# Side-chain swaps in a minibinder against a Brochothrix alkaline shock protein

The starting design was a 69-residue minibinder that lay with its first strand paired to a strand of the target, an alkaline shock protein from Brochothrix. All structures and binding outcomes described here were computed, and none was measured.

Target sequence: MVQALNHEELGQVEVAPEVLGVIASIAASEVEGVVDMHGTFYNALAEKFGRVNYTKGVKIDMINDAIVVDVYVTVAYGKAIPLVAEAVQENVQSTIYTMTNLDIREVNIHVVDIQIVKHA

Starting binder sequence: SSYYAELVFRMIDGKQYLSIYYYDDENEEEIEIEFEFEPEEGELELDEDGNFRFLYKGFEFVWPPKRKQ

The predicted pose of the binder on its target:
Amino acid sequence: MVQALNHEELGQVEVAPEVLGVIASIAASEVEGVVDMHGTFYNALAEKFGRVNYTKGVKIDMINDAIVVDVYVTVAYGKAIPLVAEAVQENVQSTIYTMTNLDIREVNIHVVDIQIVKHA
Amino acid sequence: SSYYAELVFRMIDGKQYLSIYYYDDENEEEIEIEFEFEPEEGELELDEDGNFRFLYKGFEFVWPPKRKQ
Repeated sequence: MVQALNHEELGQVEVAPEVLGVIASIAASEVEGVVDMHGTFYNALAEKFGRVNYTKGVKIDMINDAIVVDVYVTVAYGKAIPLVAEAVQENVQSTIYTMTNLDIREVNIHVVDIQIVKHA
Repeated sequence: SSYYAELVFRMIDGKQYLSIYYYDDENEEEIEIEFEFEPEEGELELDEDGNFRFLYKGFEFVWPPKRKQ
């Protein structure tokens, strides 16, 4: 359980890592330029950090009182990849902070594929 | 030629980094190279063979990944 400190006088709020994963997954998928969310075969190194919670395209890990979020995305061709990645980082961090009052120390955006998006 | 396993944009304590992960077959280990990153650097291109290429600081990132022969 991830423990959130309420900045008001209401006490502590605990948040399950699975809940953080769901929030992060939704927040990342909302960003313009993100085509899809998925893990990769090259993700094996991250599994060495013990038991982590995995939601579609998102992995949450707890390291030394810090929350680390890894997001795995396919980016639309024609978008500036660094700007999409920055937007995902900002939206994930902001959404988690708004909903749980937790500050995310590290947000990593893994660009695993590029796709041309067709409009019908 | 280079092999790129994964291109990662990191934000750590409000600072942005670009990490390159690739697997070194000879030593059987994964290698990480990390740069402080300014978001406006790098260009993405679609080449004649249908591969997507991103060039940054002399490194080339290709999707789908290519294997060394």

Binder Leu7, Phe9, Met11 and Asp13 formed backbone hydrogen bonds with target Val111, Ile109, Val107 and Arg105, respectively. Salt bridges joined binder Arg10 to target Glu106 and binder Asp13 to target Arg105. Beside the paired strands, binder Phe9, Phe37, Leu44, Leu46, Phe52, Phe54 and Trp63 covered a largely nonpolar target patch around Tyr77, Ile81, Pro82, Val111 and Ile114.

A script chose the swaps. Each candidate was made from, and compared with, the baseline, meaning the best design so far.

## Gln16 to His

Swapping binder Gln16 to His left predicted affinity about the same, and the swap was not kept. On the second strand, glutamine had rested against target Glu86 and hydrogen-bonded to target Gln89. Histidine only grazed these helix residues, suggesting that the hydrogen bond contributed little.

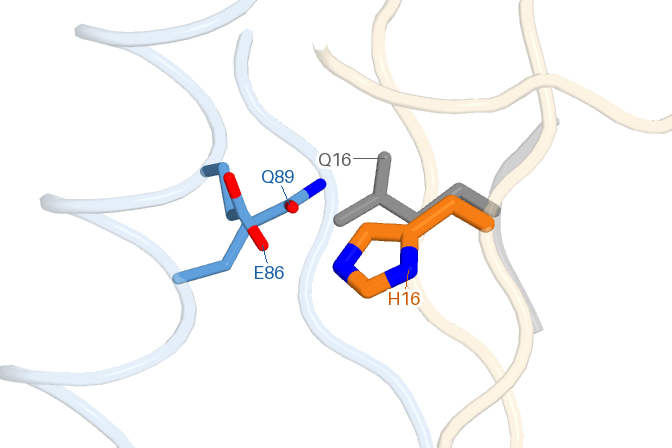
Binder Gln16 to His, with the old side chain in gray, the new one in orange, and target Glu86 and Gln89 in blue. In every panel, a dashed line is a polar contact in that particular model; only those that persist from model to model count as bonds in the text.

## Leu46 to Ile

The candidate with binder Leu46 changed to Ile ranked level with the baseline, which stayed in place. Both isomers lay against target Tyr77 from the fourth strand, so this contact appeared indifferent to where the side chain branched.

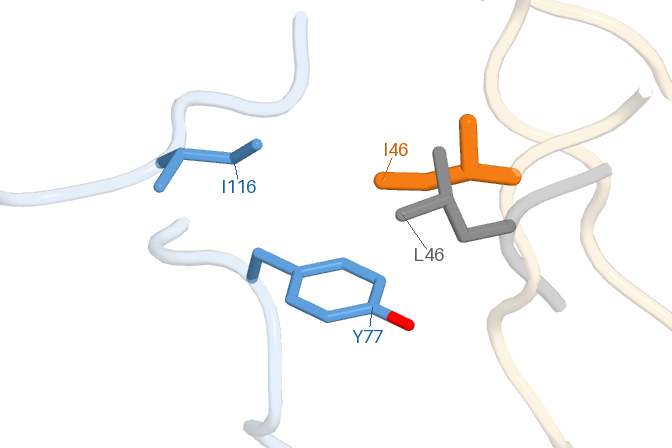
Binder Leu46 to Ile beside target Tyr77 and Ile116.

## Met11 to Leu

Changing binder Met11 to Leu made no appreciable difference to predicted affinity, and methionine was retained. It had touched target Gln89, Gln93 and Val107, whereas the shorter leucine side chain reached only Gln89. The backbone bond to target Val107 survived and may have mattered more than side-chain reach.

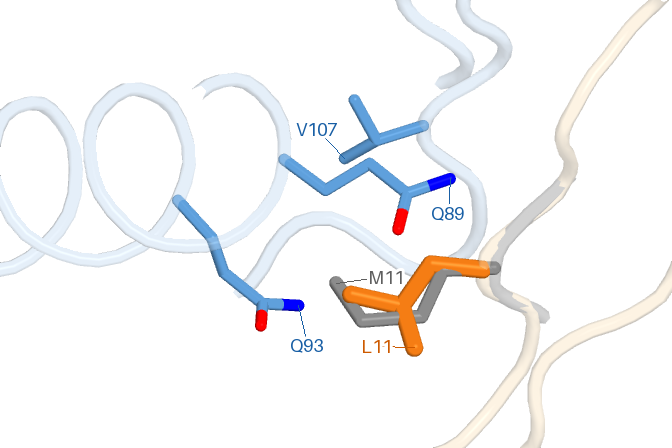
Binder Met11 to Leu with target Gln89, Gln93 and Val107.

## Leu46 to Val

Predicted affinity held steady when binder Leu46 was swapped to Val, and the baseline stood. Although a carbon smaller, valine still met target Tyr77, consistent with a loose requirement for an aliphatic group here.

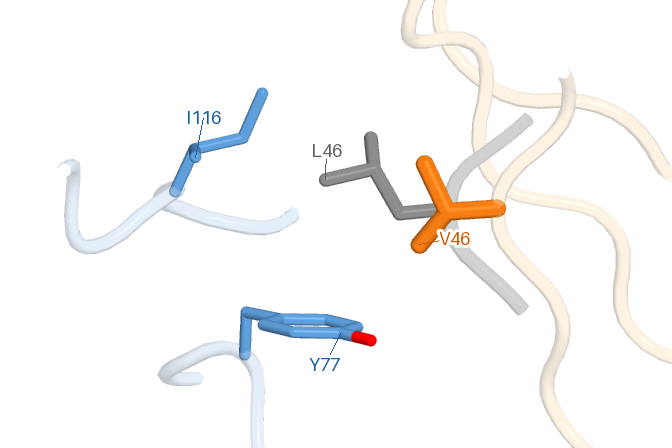
Binder Leu46 to Val beside target Tyr77 and Ile116.

## Met11 to Tyr

Binder Met11 to Tyr ranked about the same as the baseline and was not adopted. Tyrosine preserved the strand pairing, lay against target Ala85, Glu86, Gln89 and Ile109, and hydrogen-bonded to the Glu86 backbone. Losses elsewhere, including the bond from binder Gln16 to target Gln89, may have offset these gains.

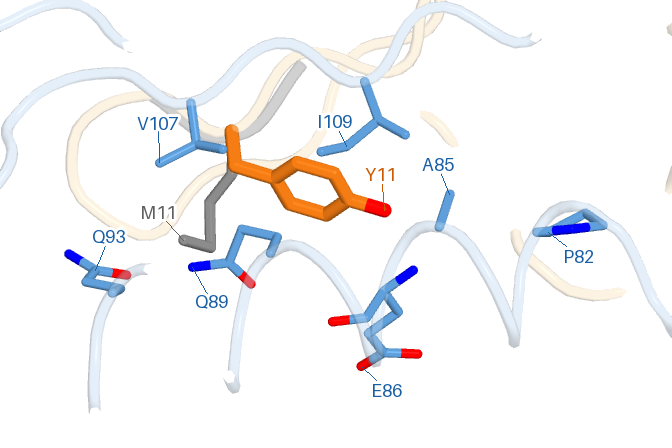
Binder Met11 to Tyr among target residues including Ala85, Glu86, Gln89 and Ile109.

## Glu45 to Lys

The charge reversal of binder Glu45 to Lys left the ranking essentially unchanged and was set aside. Either residue merely brushed target Tyr77, which probably gave its charge little influence. Binder Phe54 and Trp63 lost some target contact without evident cost.

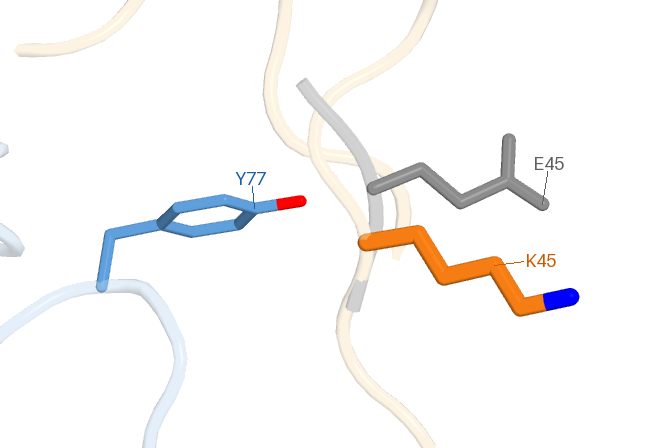
Binder Glu45 to Lys near target Tyr77.

## Glu30 to Met and Phe52 to Leu

Together, binder Glu30 to Met and Phe52 to Leu gave similar predicted affinity, and neither was carried forward. Position 30 lost a marginal contact with target Leu45. Leucine at 52 gave up the ring's contacts with target Tyr77, Ile114 and Ile116. The contacts did not explain why this loss was tolerated.

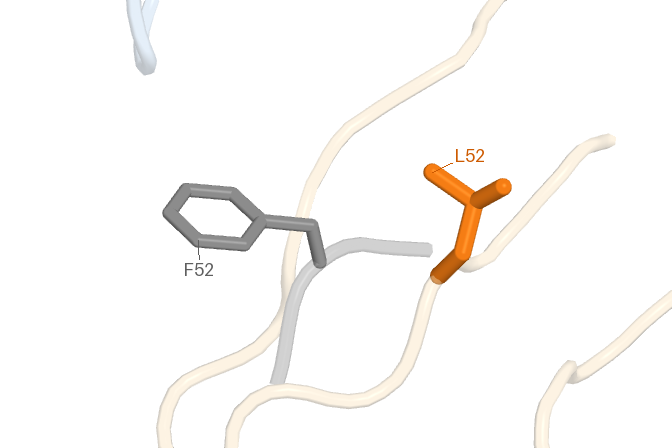
Binder Phe52 to Leu, with the old binder superimposed on the new pose.

## Ser2 to Leu and Phe59 to Tyr

The candidate combining binder Ser2 to Leu and Phe59 to Tyr ranked better and became the baseline. Neither position touched the target consistently before or after, although binder Glu41 gained a contact with target Ala80. An indirect effect on the binder's fold or seating was possible, but neither swap could be credited individually.

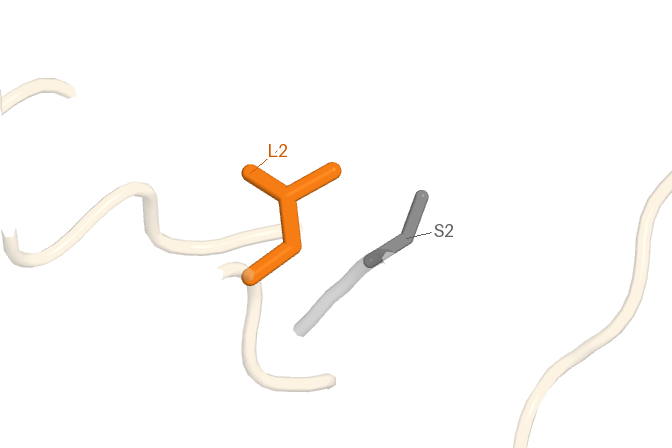
Binder Ser2 to Leu, with no target residue near enough to draw.

## Phe37 to Met

With binder Phe37 swapped to Met, predicted affinity was much higher, and this candidate became the baseline. The loop residue rested on target Pro82 in both forms, while the contact between binder Glu41 and target Ala80 disappeared. Flexible methionine may have fitted the proline better than a rigid aromatic ring, though the contacts alone did not account for so large a gain.

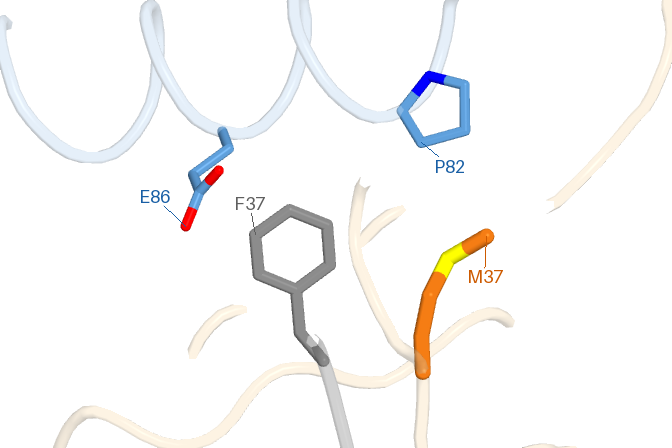
Binder Phe37 to Met beside target Pro82 and Glu86.

## Met11 to Leu in the Met37 background

Repeating binder Met11 to Leu on the new baseline produced no clear change in rank, so methionine stayed. As before, leucine kept the contact with target Gln89 and the backbone bond to target Val107, which apparently sufficed.

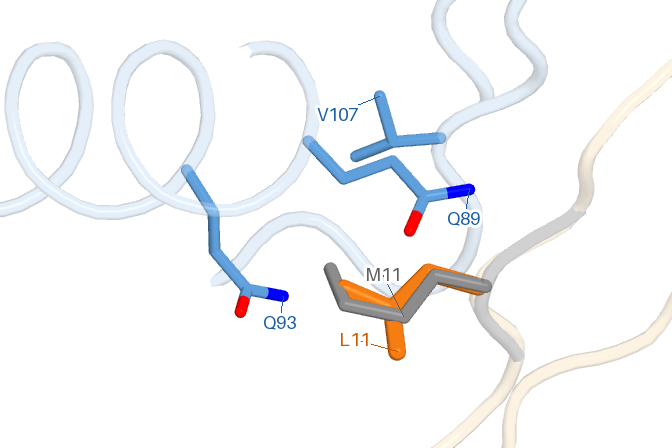
Binder Met11 to Leu alongside target Gln89, Gln93 and Val107.

## Val8 to Ile and Met11 to Leu

Pairing binder Val8 to Ile with Met11 to Leu sharply lowered predicted affinity, and the pair was dropped. Leu11 alone had been neutral, which implicated Ile8, by itself or in combination. Isoleucine touched target Asn108 and His110 just as valine had. Its extra carbon may have crowded the paired strands, but the contacts showed no such strain.

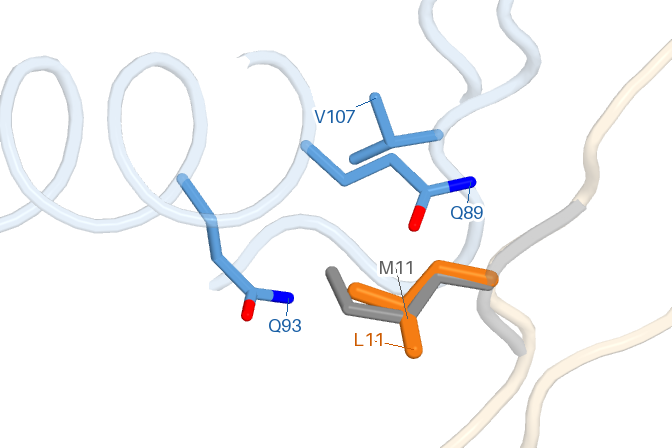
Binder Met11 to Leu in the double swap, with target Gln89, Gln93 and Val107.

## Tyr23 to Asp and Leu44 to Asn

A candidate carrying binder Tyr23 to Asp and Leu44 to Asn ranked far worse and was discarded. Leucine had nestled among target Tyr77, Ile81 and Ile114, whereas polar asparagine only skimmed target Ile81 and Pro82. Binder Glu6 also lost its hydrogen bond to target His110. Lost nonpolar packing was a plausible cause, but the new charge at position 23, which had no stable target contact, could also have disturbed the fold.

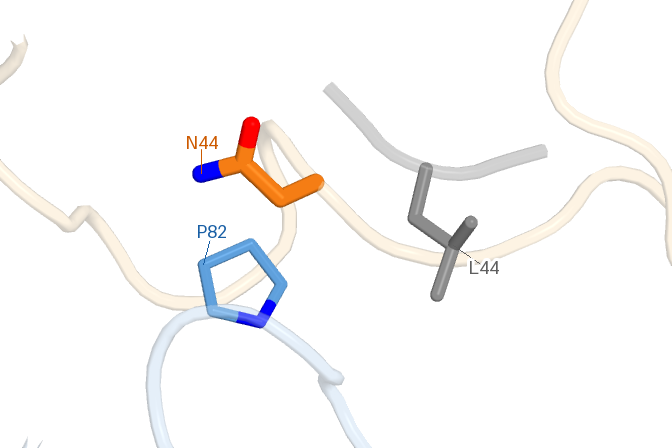
Binder Leu44 to Asn near target Pro82, with the old binder overlaid on the new pose.

## Leu44 to Met

Predicted affinity was much lower after binder Leu44 was changed to Met, so leucine remained. Methionine reached the same target residues, Tyr77, Ile81 and Ile114, leaving no lost contact to blame. The site may have required leucine's branched shape as well as its nonpolar character.

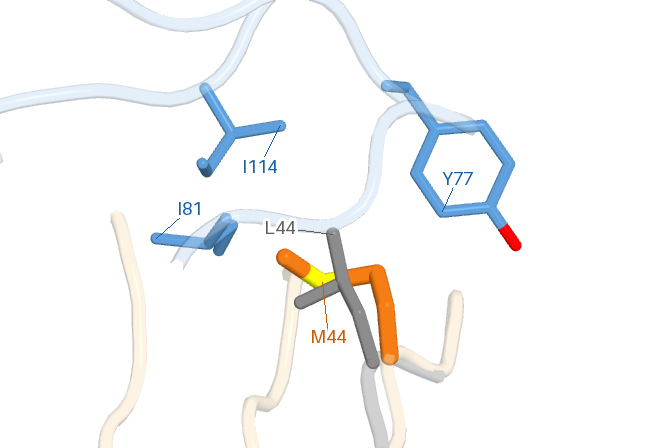
Binder Leu44 to Met with target Tyr77, Ile81 and Ile114.

## Gln16 to His in the Met37 background

On this baseline, binder Gln16 to His ranked far worse and was rejected. Glutamine by now made only glancing contact with target Glu86 and Gln89, while histidine settled against Glu86. That added contact did not explain the drop. Since the same swap had been neutral earlier, its effect seemed to depend on the rest of the binder.

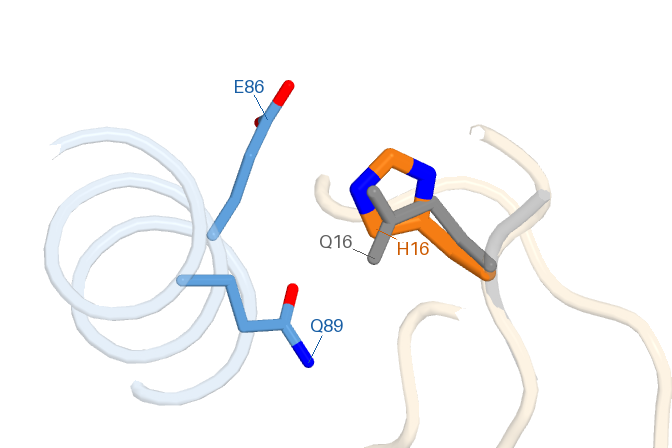
Binder Gln16 to His beside target Glu86 and Gln89.

## Ile20 to Val

Shortening binder Ile20 to Val gave far lower predicted affinity, and the baseline was retained. Neither side chain at this second-strand position engaged the target consistently. The missing carbon may have loosened the binder's own packing, but the interface offered no explanation.

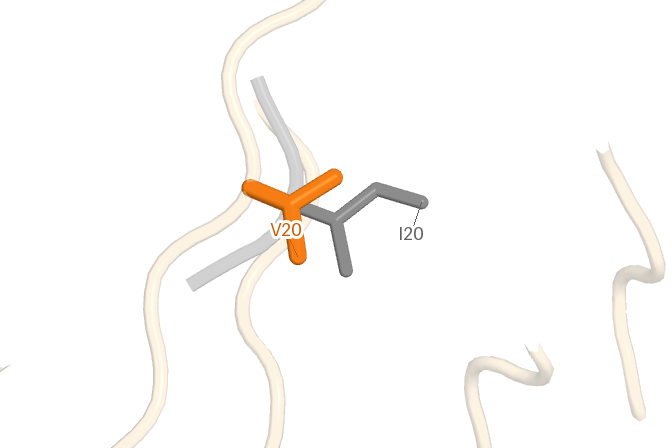
Binder Ile20 to Val, with no target residue within drawing distance.

## Phe52 to Gln

The swap of binder Phe52 to Gln ranked much worse and was not kept. The ring's contacts with target Tyr77, Ile114 and Ile116 gave way to contact with target Ile81 and a hydrogen bond to the backbone of target Lys79. The binder shifted, separating its Met37 from target Pro82 and its Leu44 from target Tyr77 and Ile114. Because leucine at 52 had been tolerated in an earlier pair, the polar group and the shift may have mattered more than loss of the ring.

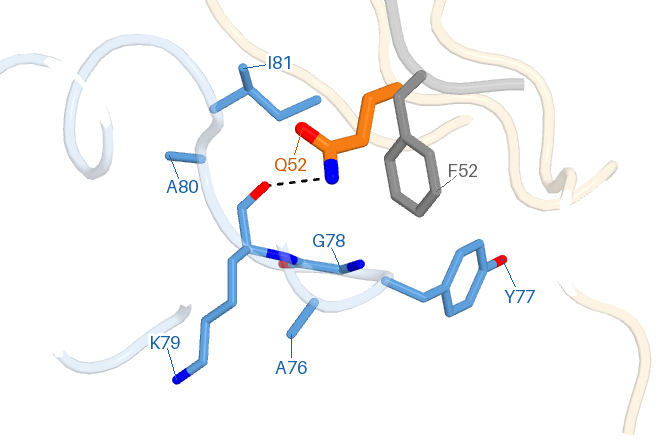
Binder Phe52 to Gln near target Tyr77, Lys79 and Ile81, with the old binder superimposed on the new pose.

## Phe54 to Leu and Trp63 to Glu

Swapping binder Phe54 to Leu and Trp63 to Glu greatly lowered predicted affinity, and both swaps were discarded. Leucine lost the ring's hold on target Ile81 and Pro82. Tryptophan had spanned target Ile81 and Val111 through Ile114 and hydrogen-bonded to the Val111 backbone, whereas glutamate put a negative charge near target Asp113.

New contacts elsewhere, including a salt bridge from binder Asp25 to target Lys48, did not compensate. Lost packing and charge repulsion were both likely contributors, although neither swap was tested alone.

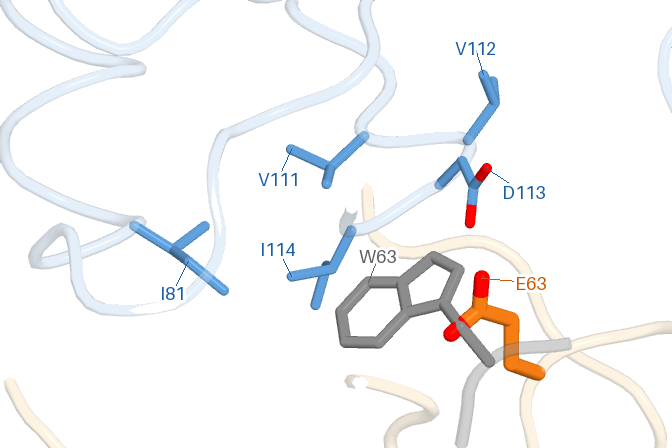
Binder Trp63 to Glu with target Ile81, Val111, Val112, Asp113 and Ile114.

## Met11 to Leu and Arg67 to Lys

Binder Met11 to Leu with Arg67 to Lys ranked on a par with the baseline and did not replace it. Leucine again touched target Gln89 and preserved the backbone bond to target Val107. Loop position 67 kept its positive charge and made no lasting target contact in either form.

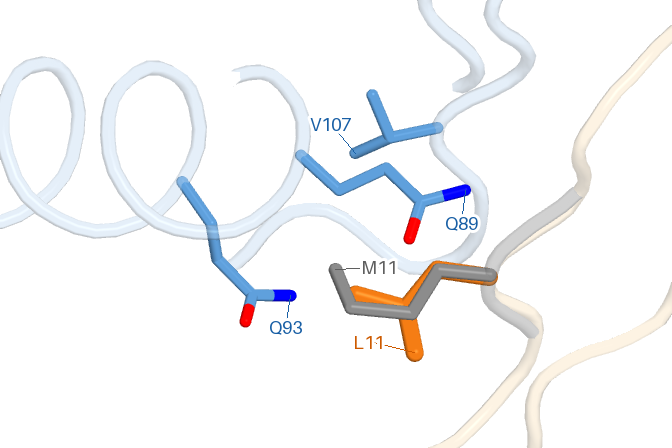
Binder Met11 to Leu near target Gln89, Gln93 and Val107.

## Pro65 to Arg

When binder Pro65 was swapped to Arg, predicted affinity was much lower, and proline was kept. Neither loop residue held the target directly, but nearby binder Trp63 lost its hydrogen bond to target Val111 and its contact with target Asp113. Proline's rigidity may have helped position the tryptophan. Each of those contacts had been lost earlier without penalty, however, so the explanation was incomplete.

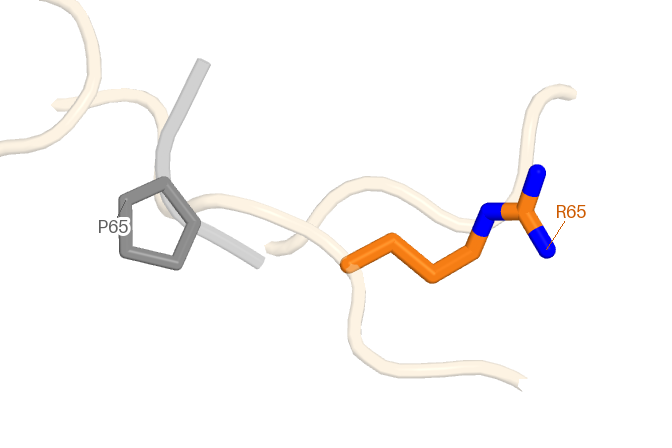
Binder Pro65 to Arg, with the old binder overlaid on the new pose.

## The design with Ser2 to Leu, Phe37 to Met and Phe59 to Tyr

The best design carried Ser2 to Leu, Phe37 to Met and Phe59 to Tyr. It ranked far better than the starting design, and its interface was predicted with confidence.

Final binder sequence: SLYYAELVFRMIDGKQYLSIYYYDDENEEEIEIEFEMEPEEGELELDEDGNFRFLYKGYEFVWPPKRKQ

The original strand pairing and nonpolar cluster persisted. In addition, binder Ala5, Pro39 and Glu40 rested against target Phe49, Glu86 and Leu83, respectively.

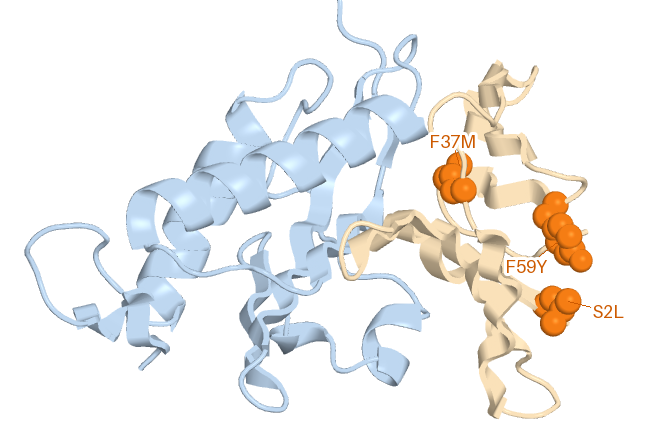
The final complex, with the target in pale blue, the binder in pale orange and side chains that differ from the start as orange spheres.

## What the target wanted from a binder

The predictions favored a binder whose residues 7 to 13 paired with target Arg105 to Val111. Binder Phe9 supplied nonpolar packing, and Arg10 and Asp13 supplied complementary charges, although these were never varied. Over the target's nonpolar patch, the favored binder had methionine at 37 against target Pro82, leucine at 44, and aromatic residues at 52, 54 and 63. It also kept Val8, Gln16, Ile20 and Pro65, and carried Leu2 and Tyr59 as a pair. Binder position 11 accepted Met, Leu or Tyr, and position 46 accepted Leu, Ile or Val, in the backgrounds tested.

The predictions disfavored candidates that placed polar residues on the nonpolar patch, an acid beside target Asp113, or isoleucine at binder position 8. They also argued against assuming that conservative or noncontacting swaps were safe, since binder Leu44 to Met, Ile20 to Val and Pro65 to Arg each gave much lower predicted affinity.